# Side-chain variation in a minibinder against a Pleosporales NAD(P)-binding domain-containing protein

The surface that this minibinder covers is built largely from loops, with exposed tryptophan, phenylalanine and methionine side chains lying near several basic residues. It belongs to an NAD(P)-binding domain-containing protein from Pleosporales, and the 71-residue binder meets it mainly through its first helix and a long acidic loop.

Target sequence: MTFKLILTGITGRIGGEVLQQSLKNPSVTSVIALARRPVPELASHPKLDLVVVKDFKQYPDELIAQLSGADGCIWCMTTPAGDPVLELEYPKSFAEVFAATLAGRGERFQYLHVTGAAVERNQSKPLWLKSSVRKIKGQGELQMIDFAKDPATNGLWETIIARPGGVVKRGTMFGEAAALVGGSSGWTIRSDELAVALIDAVMNGSEDQLLQPVALLNRGQQLIKKQVDTEDENK

Starting binder: DESEEKAFKKFYVAIVKLAKSSRKLKAEAAKTDDELLADMDDPPDSFYFDEVDLFSDDFDVDKYTDSDFED

Predicted starting complex, target first:
């Protein structure tokens, strides 16, 4: 099995854990991490190519050639403030440029866009809190869904939306307490659970276009339990 | 739709209460030993809340009780 993954947001909690879990996954054979700045603290890895993209609205031909042949993308680049350039323009620019490389493919490109629980697509709905950021992330979801329907993609672009709950770290006091608050609802998810669920979805596709918080939690818990059971057997 | 916003509100308030308690524990640990701080995680950074909002004194989480969220 081979899978070439494009990954954004690697300095964030979600993207950083997705990177680590991707490097461990034997089916992921290449990871191209797109970053806005160098990450000198990042350890080298044979599977990993870190690419500094100075402007996520401009893709030189050499970069396009390097990205060509990728099987999927996990888009974790986001901001708490809901910057429209980052939330809307950057993913759209990537999609337009990369979709041009898909012509003649036998298999669809799997684009997984990460947003969050409580994201709202209806721009007219009154919201109790964080209305602006929750709505702009909703616009981003609709934008990428609509892009997959654009005839210019020739049906070769698949958009999956992932709405994780609040991401916490396994084994820490705050993280475990927050996980108890979330329970089985999906309002919280451990970073490793989320990462393996996202990688599974982008590699294997998803029956559902929208992965709700509870679906991500349940799948992530199953996959992590499987990893632990396998590791214990090999010791 | 209204039940979804109510669930979000209930969860948000619970997490802010937990974050306030965690911040108090971090402040007390800073008076004694860095080892206790190493066990504490930062609040979630991927869930619509930035660090400022979770630790903001302007949001009065104490005005909410469990009965405010019962159906």
């Amino acid at each position: 099995m081979t899978f070439k993954l494009i990954l954004t947001g690697i300095t964030g909690r979600i993207g950083g854990e997705v990177l680590q879990q991707s490097l461990k996954n034997p089916s992921v054979t290449s990871v191209i991490a797109l970053a806005r700045r160098p990450v000198p603290e990042l350890a080298s890895h044979p599977k990993l190519d870190l690419v500094v993209v100075k402007d996520f609205k401009q893709y030189p031909d050499e970069l396009i050639a390097q990205l060509s042949g990728a099987d999927g993308c996990i888009w974790c680049m986001t901001t708490p403030a809901g910057d429209p350039v980052l939330e809307l323009e950057y993913p759209k620019s990537f999609a337009e440029v990369f979709a041009a490389t898909l012509a003649g493919r036998g298999e669809r490109f799997q684009y997984l866009h990460v947003t969050g629980a409580a994201v709202e697509r209806n721009q007219s709905k009154p919201l109790w809190l964080k209305s602006s950021v929750r709505k702009i992330k909703g616009q981003g979801e609709l934008q990428m869904i609509d892009f997959a329907k654009d005839p210019a993609t020739n049906g070769l672009w698949e958009t999956i939306i992932a709405r994780p709950g609040g991401v916490v770290k396994r084994g820490t006091m705050f993280g475990e307490a927050a996980a108890l608050v979330g329970g089985s609802s999906g309002w919280t998810i451990r970073s490793d659970e989320l990462a393996v669920a996202l990688i599974d979805a982008v590699m294997n596709g998803s029956e559902d276009q929208l992965l709700q918080p509870v679906a991500l939690l349940n799948r992530g818990q199953q996959l992590i339990k499987k990893q632990v059971d396998t590791e214990d057997e090999n010791k | 739709d209204e039940s979804e916003e109510k669930a979000f509100k209930k969860f948000y308030v619970a997490i802010v209460k937990l974050a306030k308690s965690s911040r108090k524990l971090k402040a007390e640990a800073a008076k004694t030993d860095d080892e206790l701080l190493a066990d504490m995680d930062d609040p979630p950074d991927s869930f619509y809340f930035d660090e400022v909002d979770l630790f903001s004194d302007d949001f009065d989480v104490d005005k909410y009780t469990d009965s405010d969220f019962e159906d």

Every structure and outcome described here is computed, and none rests on a binding measurement. Each design mutates the baseline, the best binder up to that point. Target residues are marked as such, and all others belong to the binder.

## Asp1Pro and Ser22Tyr

In the starting binder, the N-terminal Asp1 grazes target Lys125, and Ser22 in the first helix just reaches target Phe174. With proline and tyrosine in their places, the design comes out far ahead in the prediction and becomes the baseline. The Pro1 backbone hydrogen-bonds to target Lys125, while Tyr22 lies against target Met173 and Phe174. The ring plausibly covers nonpolar surface that serine leaves open, although this comparison cannot separate the mutations.

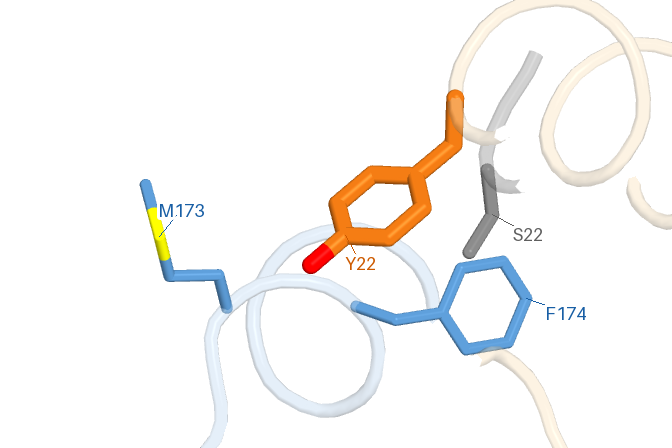
Ser22Tyr, with the old side chain in gray, the new one in orange, and target Met173 and Phe174 in blue. Dashes in these pictures mark polar contacts in a single prediction; the text goes by what most predictions agree on, which may be fewer bonds.

## Lys9Ile

Lys9, in the first helix, rests against target Trp128. Isoleucine here is predicted to bind worse and is not kept. It reaches target Trp128 and Leu129, but Phe8 and Tyr12 lose contact with that tryptophan. A β-branched side chain may suit this helical position poorly, though the contacts do not establish a cause.

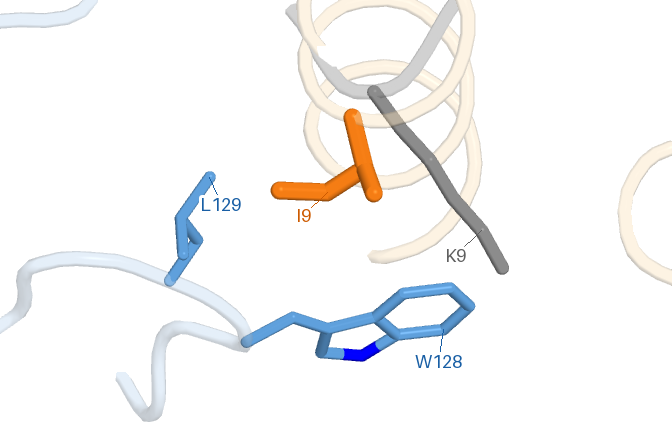
Lys9Ile beside target Trp128 and Leu129.

## Tyr22Asp and Tyr48Ala

Tyr22 covers target Met173 and Phe174, while Tyr48 in the long loop touches target Gly165, Gly166 and Trp187 and hydrogen-bonds to the backbone of the last. Replacing both is strongly disfavored by the calculation, so the tyrosines stay. The binder shifts, Asp22 retains only target Phe174, and Ala48 scarcely reaches target Arg13 and Val167. Lost aromatic packing at either site could be responsible.

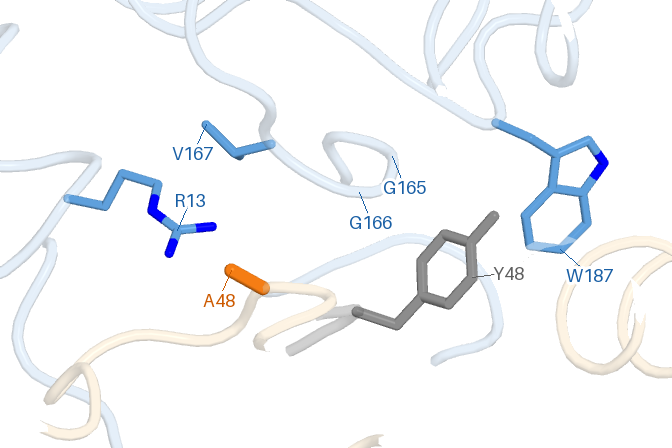
Tyr48Ala with target Arg13, Gly165, Gly166, Val167 and Trp187.

## Lys9Arg and Asp41Pro

Lys9 contacts target Trp128, and the loop residue Asp41 touches target Thr172 and Phe174 while hydrogen-bonding to the backbone of target Met173 and Phe174. The double mutant ranks lower than the baseline. Arg9 preserves the tryptophan contact, but Pro41 has no lasting partner. Loss of the aspartate's hydrogen bonds is the likelier cause, though it is not isolated.

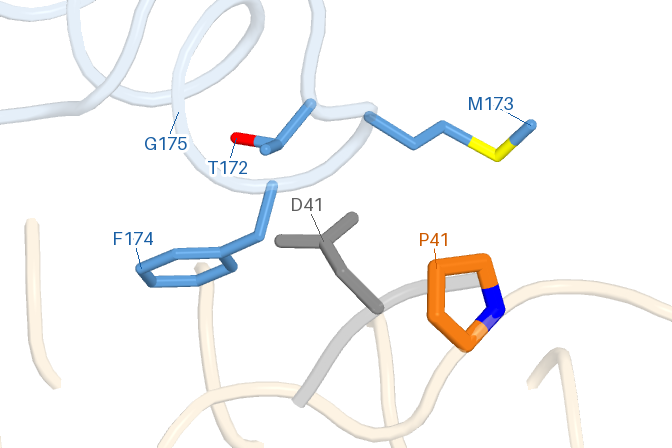
Asp41Pro beside the target segment from Thr172 to Gly175.

## Leu37Met, Pro43Ile and Glu51Leu

Leu37 in the second helix has no stable target contact. In the loop, Pro43 meets target Phe174, and Glu51 touches target Val133 and hydrogen-bonds to the backbone of target Ala81. This design falls far behind in the prediction and is set aside. The binder moves, and none of the new residues engages the target consistently. The loop may depend on proline's rigidity, glutamate's polar contact, or both.

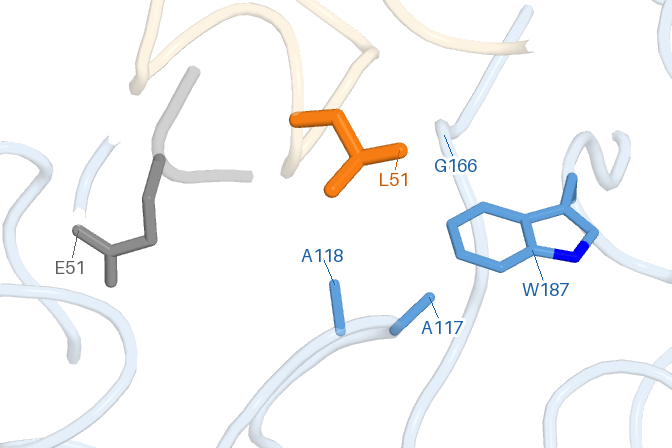
Glu51Leu near target Ala117, Ala118, Gly166 and Trp187, with the old binder superimposed on the new pose.

## Asp39Lys

Asp39, in the second helix, only brushes target Met173. Reversing its charge is favored by the calculation, and Lys39 joins the baseline. The lysine makes the same marginal contact, so the contacts do not explain the gain. One possibility is reduced repulsion within a very acidic stretch of the binder.

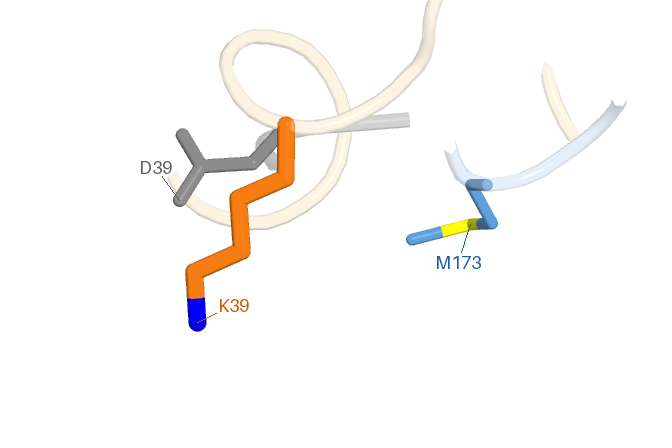
Asp39Lys near target Met173.

## Ala7Ile, Tyr22Arg and Phe49Ile

In the first helix, Ala7 meets target Trp187 and Tyr22 covers target Met173 and Phe174. The loop residue Phe49 sits among target Gly116, Ala118, Val119, Val133, Arg134 and Lys137. Together the mutations rank lower and are dropped. Ile7 keeps its partner, but Arg22 only skims the surface and Ile49 retains just target Arg134. Removing either ring probably costs useful packing.

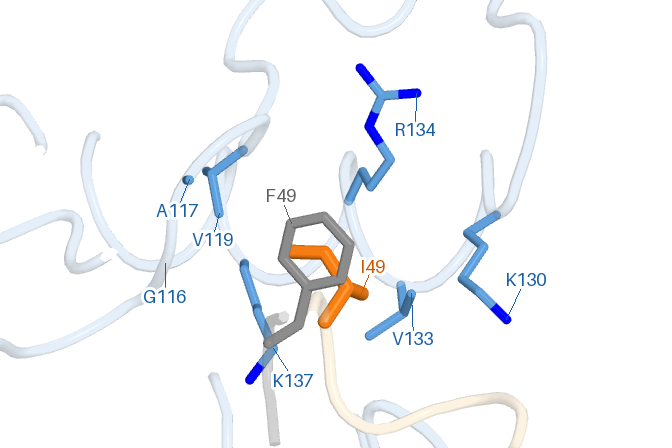
Phe49Ile with target Gly116, Val119, Val133, Arg134 and Lys137 among the residues drawn.

## Tyr12Arg

Tyr12 extends from the first helix onto target Trp128 and Leu129. With arginine substituted, the design is predicted to bind far worse, and the baseline stands. Arg12 hardly reaches target Leu129, the binder is displaced, and Glu5 loses its hydrogen bond to the backbone of target Trp128. A flexible, charged side chain appears to be a poor substitute for a flat ring on this nonpolar patch.

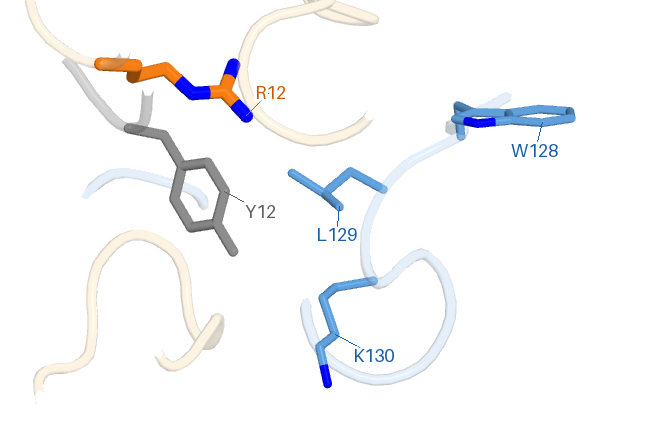
Tyr12Arg beside target Trp128, Leu129 and Lys130.

## Lys9Met, Glu51Asp and Thr65Ser

In the current baseline, Lys9 lies on target Trp128, Glu51 grazes target Pro80, and Thr65 near the C terminus has no regular partner. The calculation disfavors this combination, which is not carried forward. Met9 adds target Leu129, Asp51 makes only glancing contacts, and Ser65 stays off the interface. Phe8 loses target Trp128, but other contacts form, and no single cause stands out.

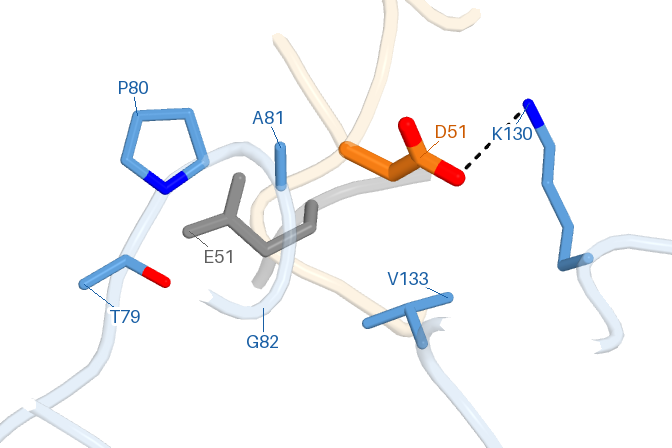
Glu51Asp near target Thr79 to Gly82, Lys130 and Val133.

## Pro44Glu, Asp58Glu and Phe59Val

Among these loop residues, Pro44 contacts target Arg13 and Phe174, Asp58 has no stable partner, and Phe59 lies on target Trp128 and Leu129. The design ranks higher, and all three mutations enter the baseline. Glu58 forms a salt bridge with target Lys130, Val59 keeps the phenylalanine's partners, and Glu44 merely brushes target Arg13. Nearby, the Asp45 and Ser46 backbones gain hydrogen bonds to target Arg13 and Lys169, respectively. Longer reach at position 58 and a freer backbone at 44 may both contribute.

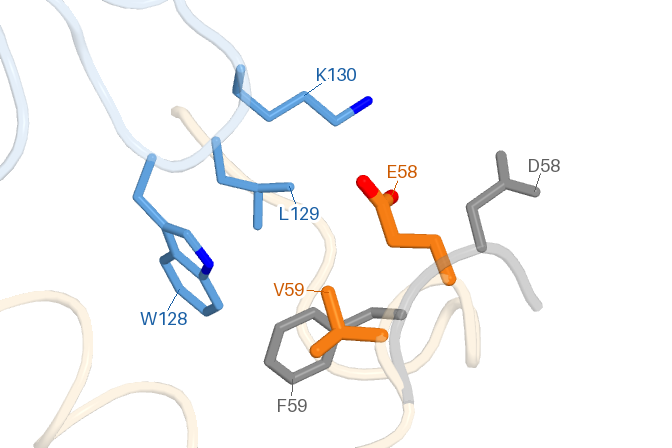
Phe59Val and Asp58Glu with target Trp128, Leu129 and Lys130.

## Phe11Val, Pro43Asp and Glu44Lys

Phe11 in the first helix touches target Trp187 and Thr188, Pro43 meets target Phe174, and Glu44 lies at the edge of target Arg13. The mutant comes out behind in the prediction and is discarded. Val11 loses target Thr188, Asp43 still meets target Phe174, and the Lys44 backbone hydrogen-bonds to target Arg13. Reduced packing at 11 or a charge against the target's ring could account for the decline.

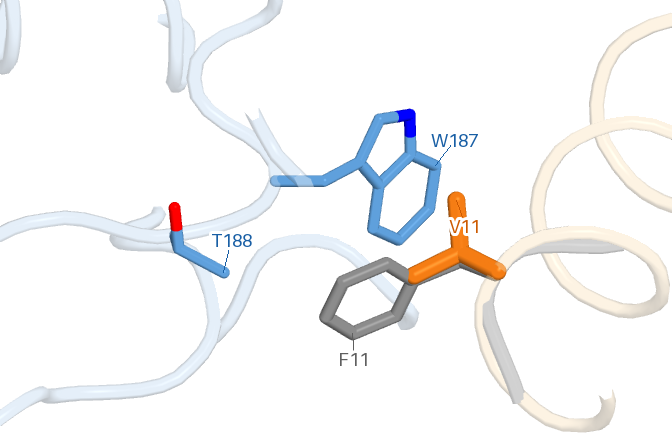
Phe11Val beside target Trp187 and Thr188.

## Phe47Tyr and Phe49Asn

As the loop now lies, Phe47 contacts target Gly166, Val168, Phe174 and Ala178, and Phe49 contacts target Ala118, Gly165, Gly166 and Trp187. The more polar pair ranks far lower, so both phenylalanines remain. Tyr47 meets target Val167 and Val168, Asn49 disengages, and the binder shifts, breaking the hydrogen bonds of Asp41. One or both nonpolar rings probably anchor the loop.

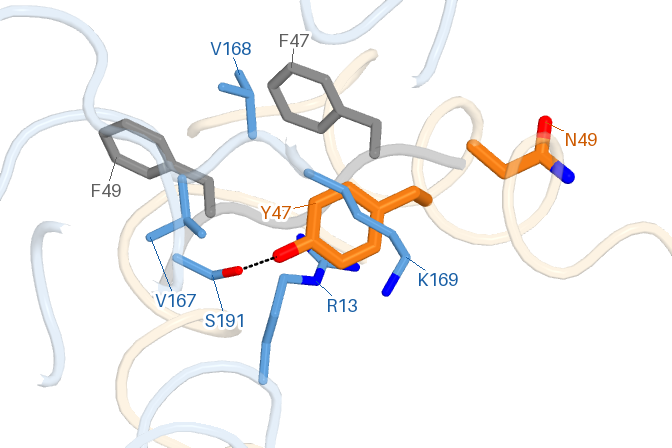
Phe47Tyr and Phe49Asn near target Arg13, Val167, Val168 and Lys169, with the old binder superimposed on the new pose.

## Ala7Gly and Lys9Met

Ala7 and Lys9 rest on target Trp187 and Trp128, respectively. Mutating both leaves the prediction about level, and the baseline is retained. Gly7 nearly loses its contact, while Met9 spans target Trp128 and Leu129. Phe8 and Tyr12 leave target Trp128, as with Lys9Ile, so those losses need not bring a net penalty.

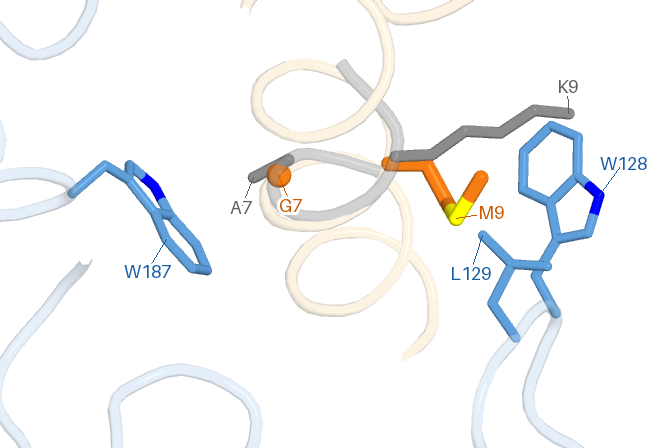
Lys9Met and Ala7Gly with target Trp128, Leu129 and Trp187.

## Glu4Gln and Glu44Pro

Glu4 in the first helix sits near the like charge of target Glu120, and Glu44, here returned to proline, grazes target Arg13. This design is predicted to bind worse and is not adopted. Gln4 hydrogen-bonds to the backbone of target Ala117 and Val119, and Pro44 regains its earlier partners, but the backbone hydrogen bonds of Asp45 and Ser46 disappear. Proline may restrict a useful loop conformation, although a cost from Gln4 cannot be excluded.

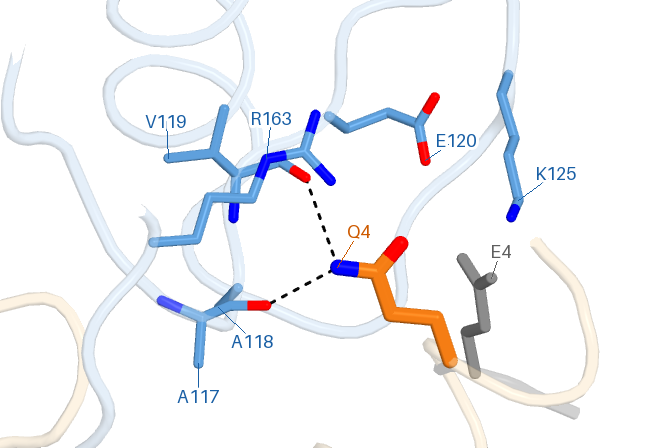
Glu4Gln near target Ala117 to Glu120, Lys125 and Arg163.

## Pro1Asp

Pro1 hydrogen-bonds through its backbone to target Lys125. Restoring aspartate makes essentially no difference to the ranking, and proline stays. Asp1 forms the same bond, which requires no particular side chain. This suggests that Tyr22 supplies most of the gain in the first design.

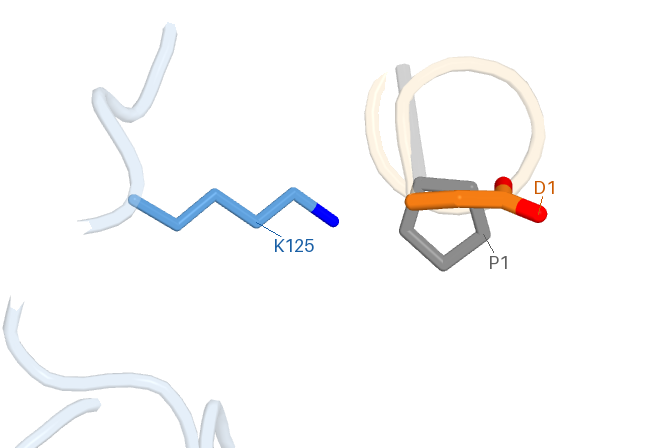
Pro1Asp beside target Lys125.

## Pro1Asp, Asp50Asn and Asp57Glu

Pro1 again starts from its bond to target Lys125. In the loop, Asp57 has no stable partner, while Asp50 hydrogen-bonds to target Thr78 and pairs with target Lys137 close to the acidic target Glu87. The calculation finds this design about even with the baseline, which is kept. Asp1 preserves the backbone bond, Glu57 remains unengaged, and Asn50 hydrogen-bonds to the backbone of target Thr115. Losing a salt bridge may be offset by relief from repulsion.

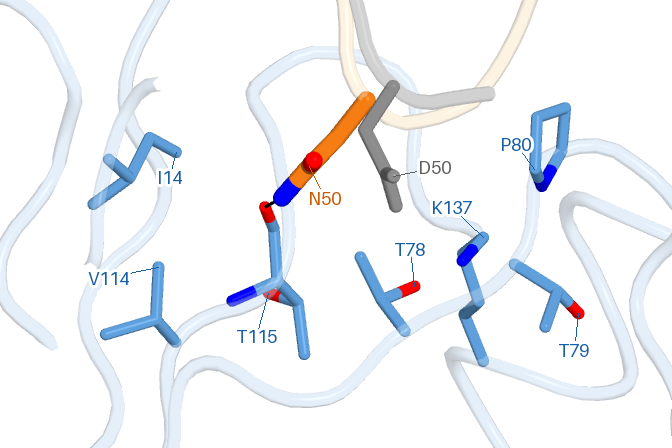
Asp50Asn with target Thr78, Thr115 and Lys137 among the residues drawn.

## The resulting binder and its interface

The best design carries Asp1Pro, Ser22Tyr, Asp39Lys, Pro44Glu, Asp58Glu and Phe59Val. It ranks far above the starting binder, and its interface is modelled with confidence.

Final binder: PESEEKAFKKFYVAIVKLAKSYRKLKAEAAKTDDELLAKMDDPEDSFYFDEVDLFSDEVDVDKYTDSDFED

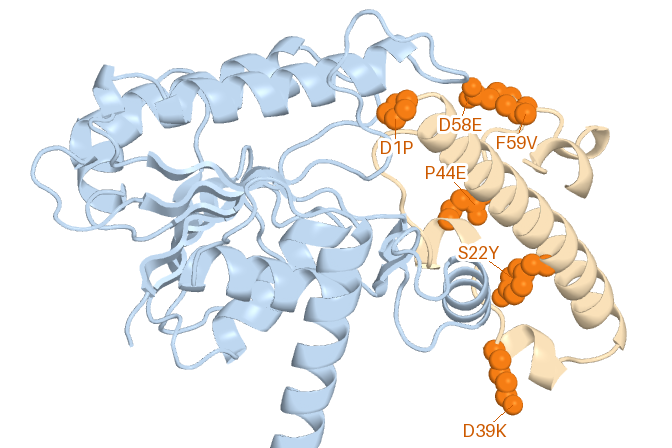
The final complex, with the target in pale blue, the binder in pale orange, and side chains that differ from the start as orange spheres.

The predictions chiefly favor aromatic side chains against the target's exposed nonpolar patches. The clearest cases are Tyr12 on target Trp128 and Leu129, and Tyr22 on target Met173 and Phe174. Combined mutations also support keeping Phe11 against target Trp187 and the aromatic run from Phe47 to Phe49, whereas valine appears sufficient at 59. Phe8, Ile15 and Leu18 extend the modelled packing but are not varied.

Around this core, the favored designs have Asp41 and Glu51 available for hydrogen bonds to the target backbone, Glu58 within reach of target Lys130, lysine at 39, and proline at 43 but a more flexible residue at 44. Position 1 accepts either proline or aspartate. The calculations weigh against isoleucine at 9, and most consistently against designs that trade the central aromatic rings for small, polar or charged side chains.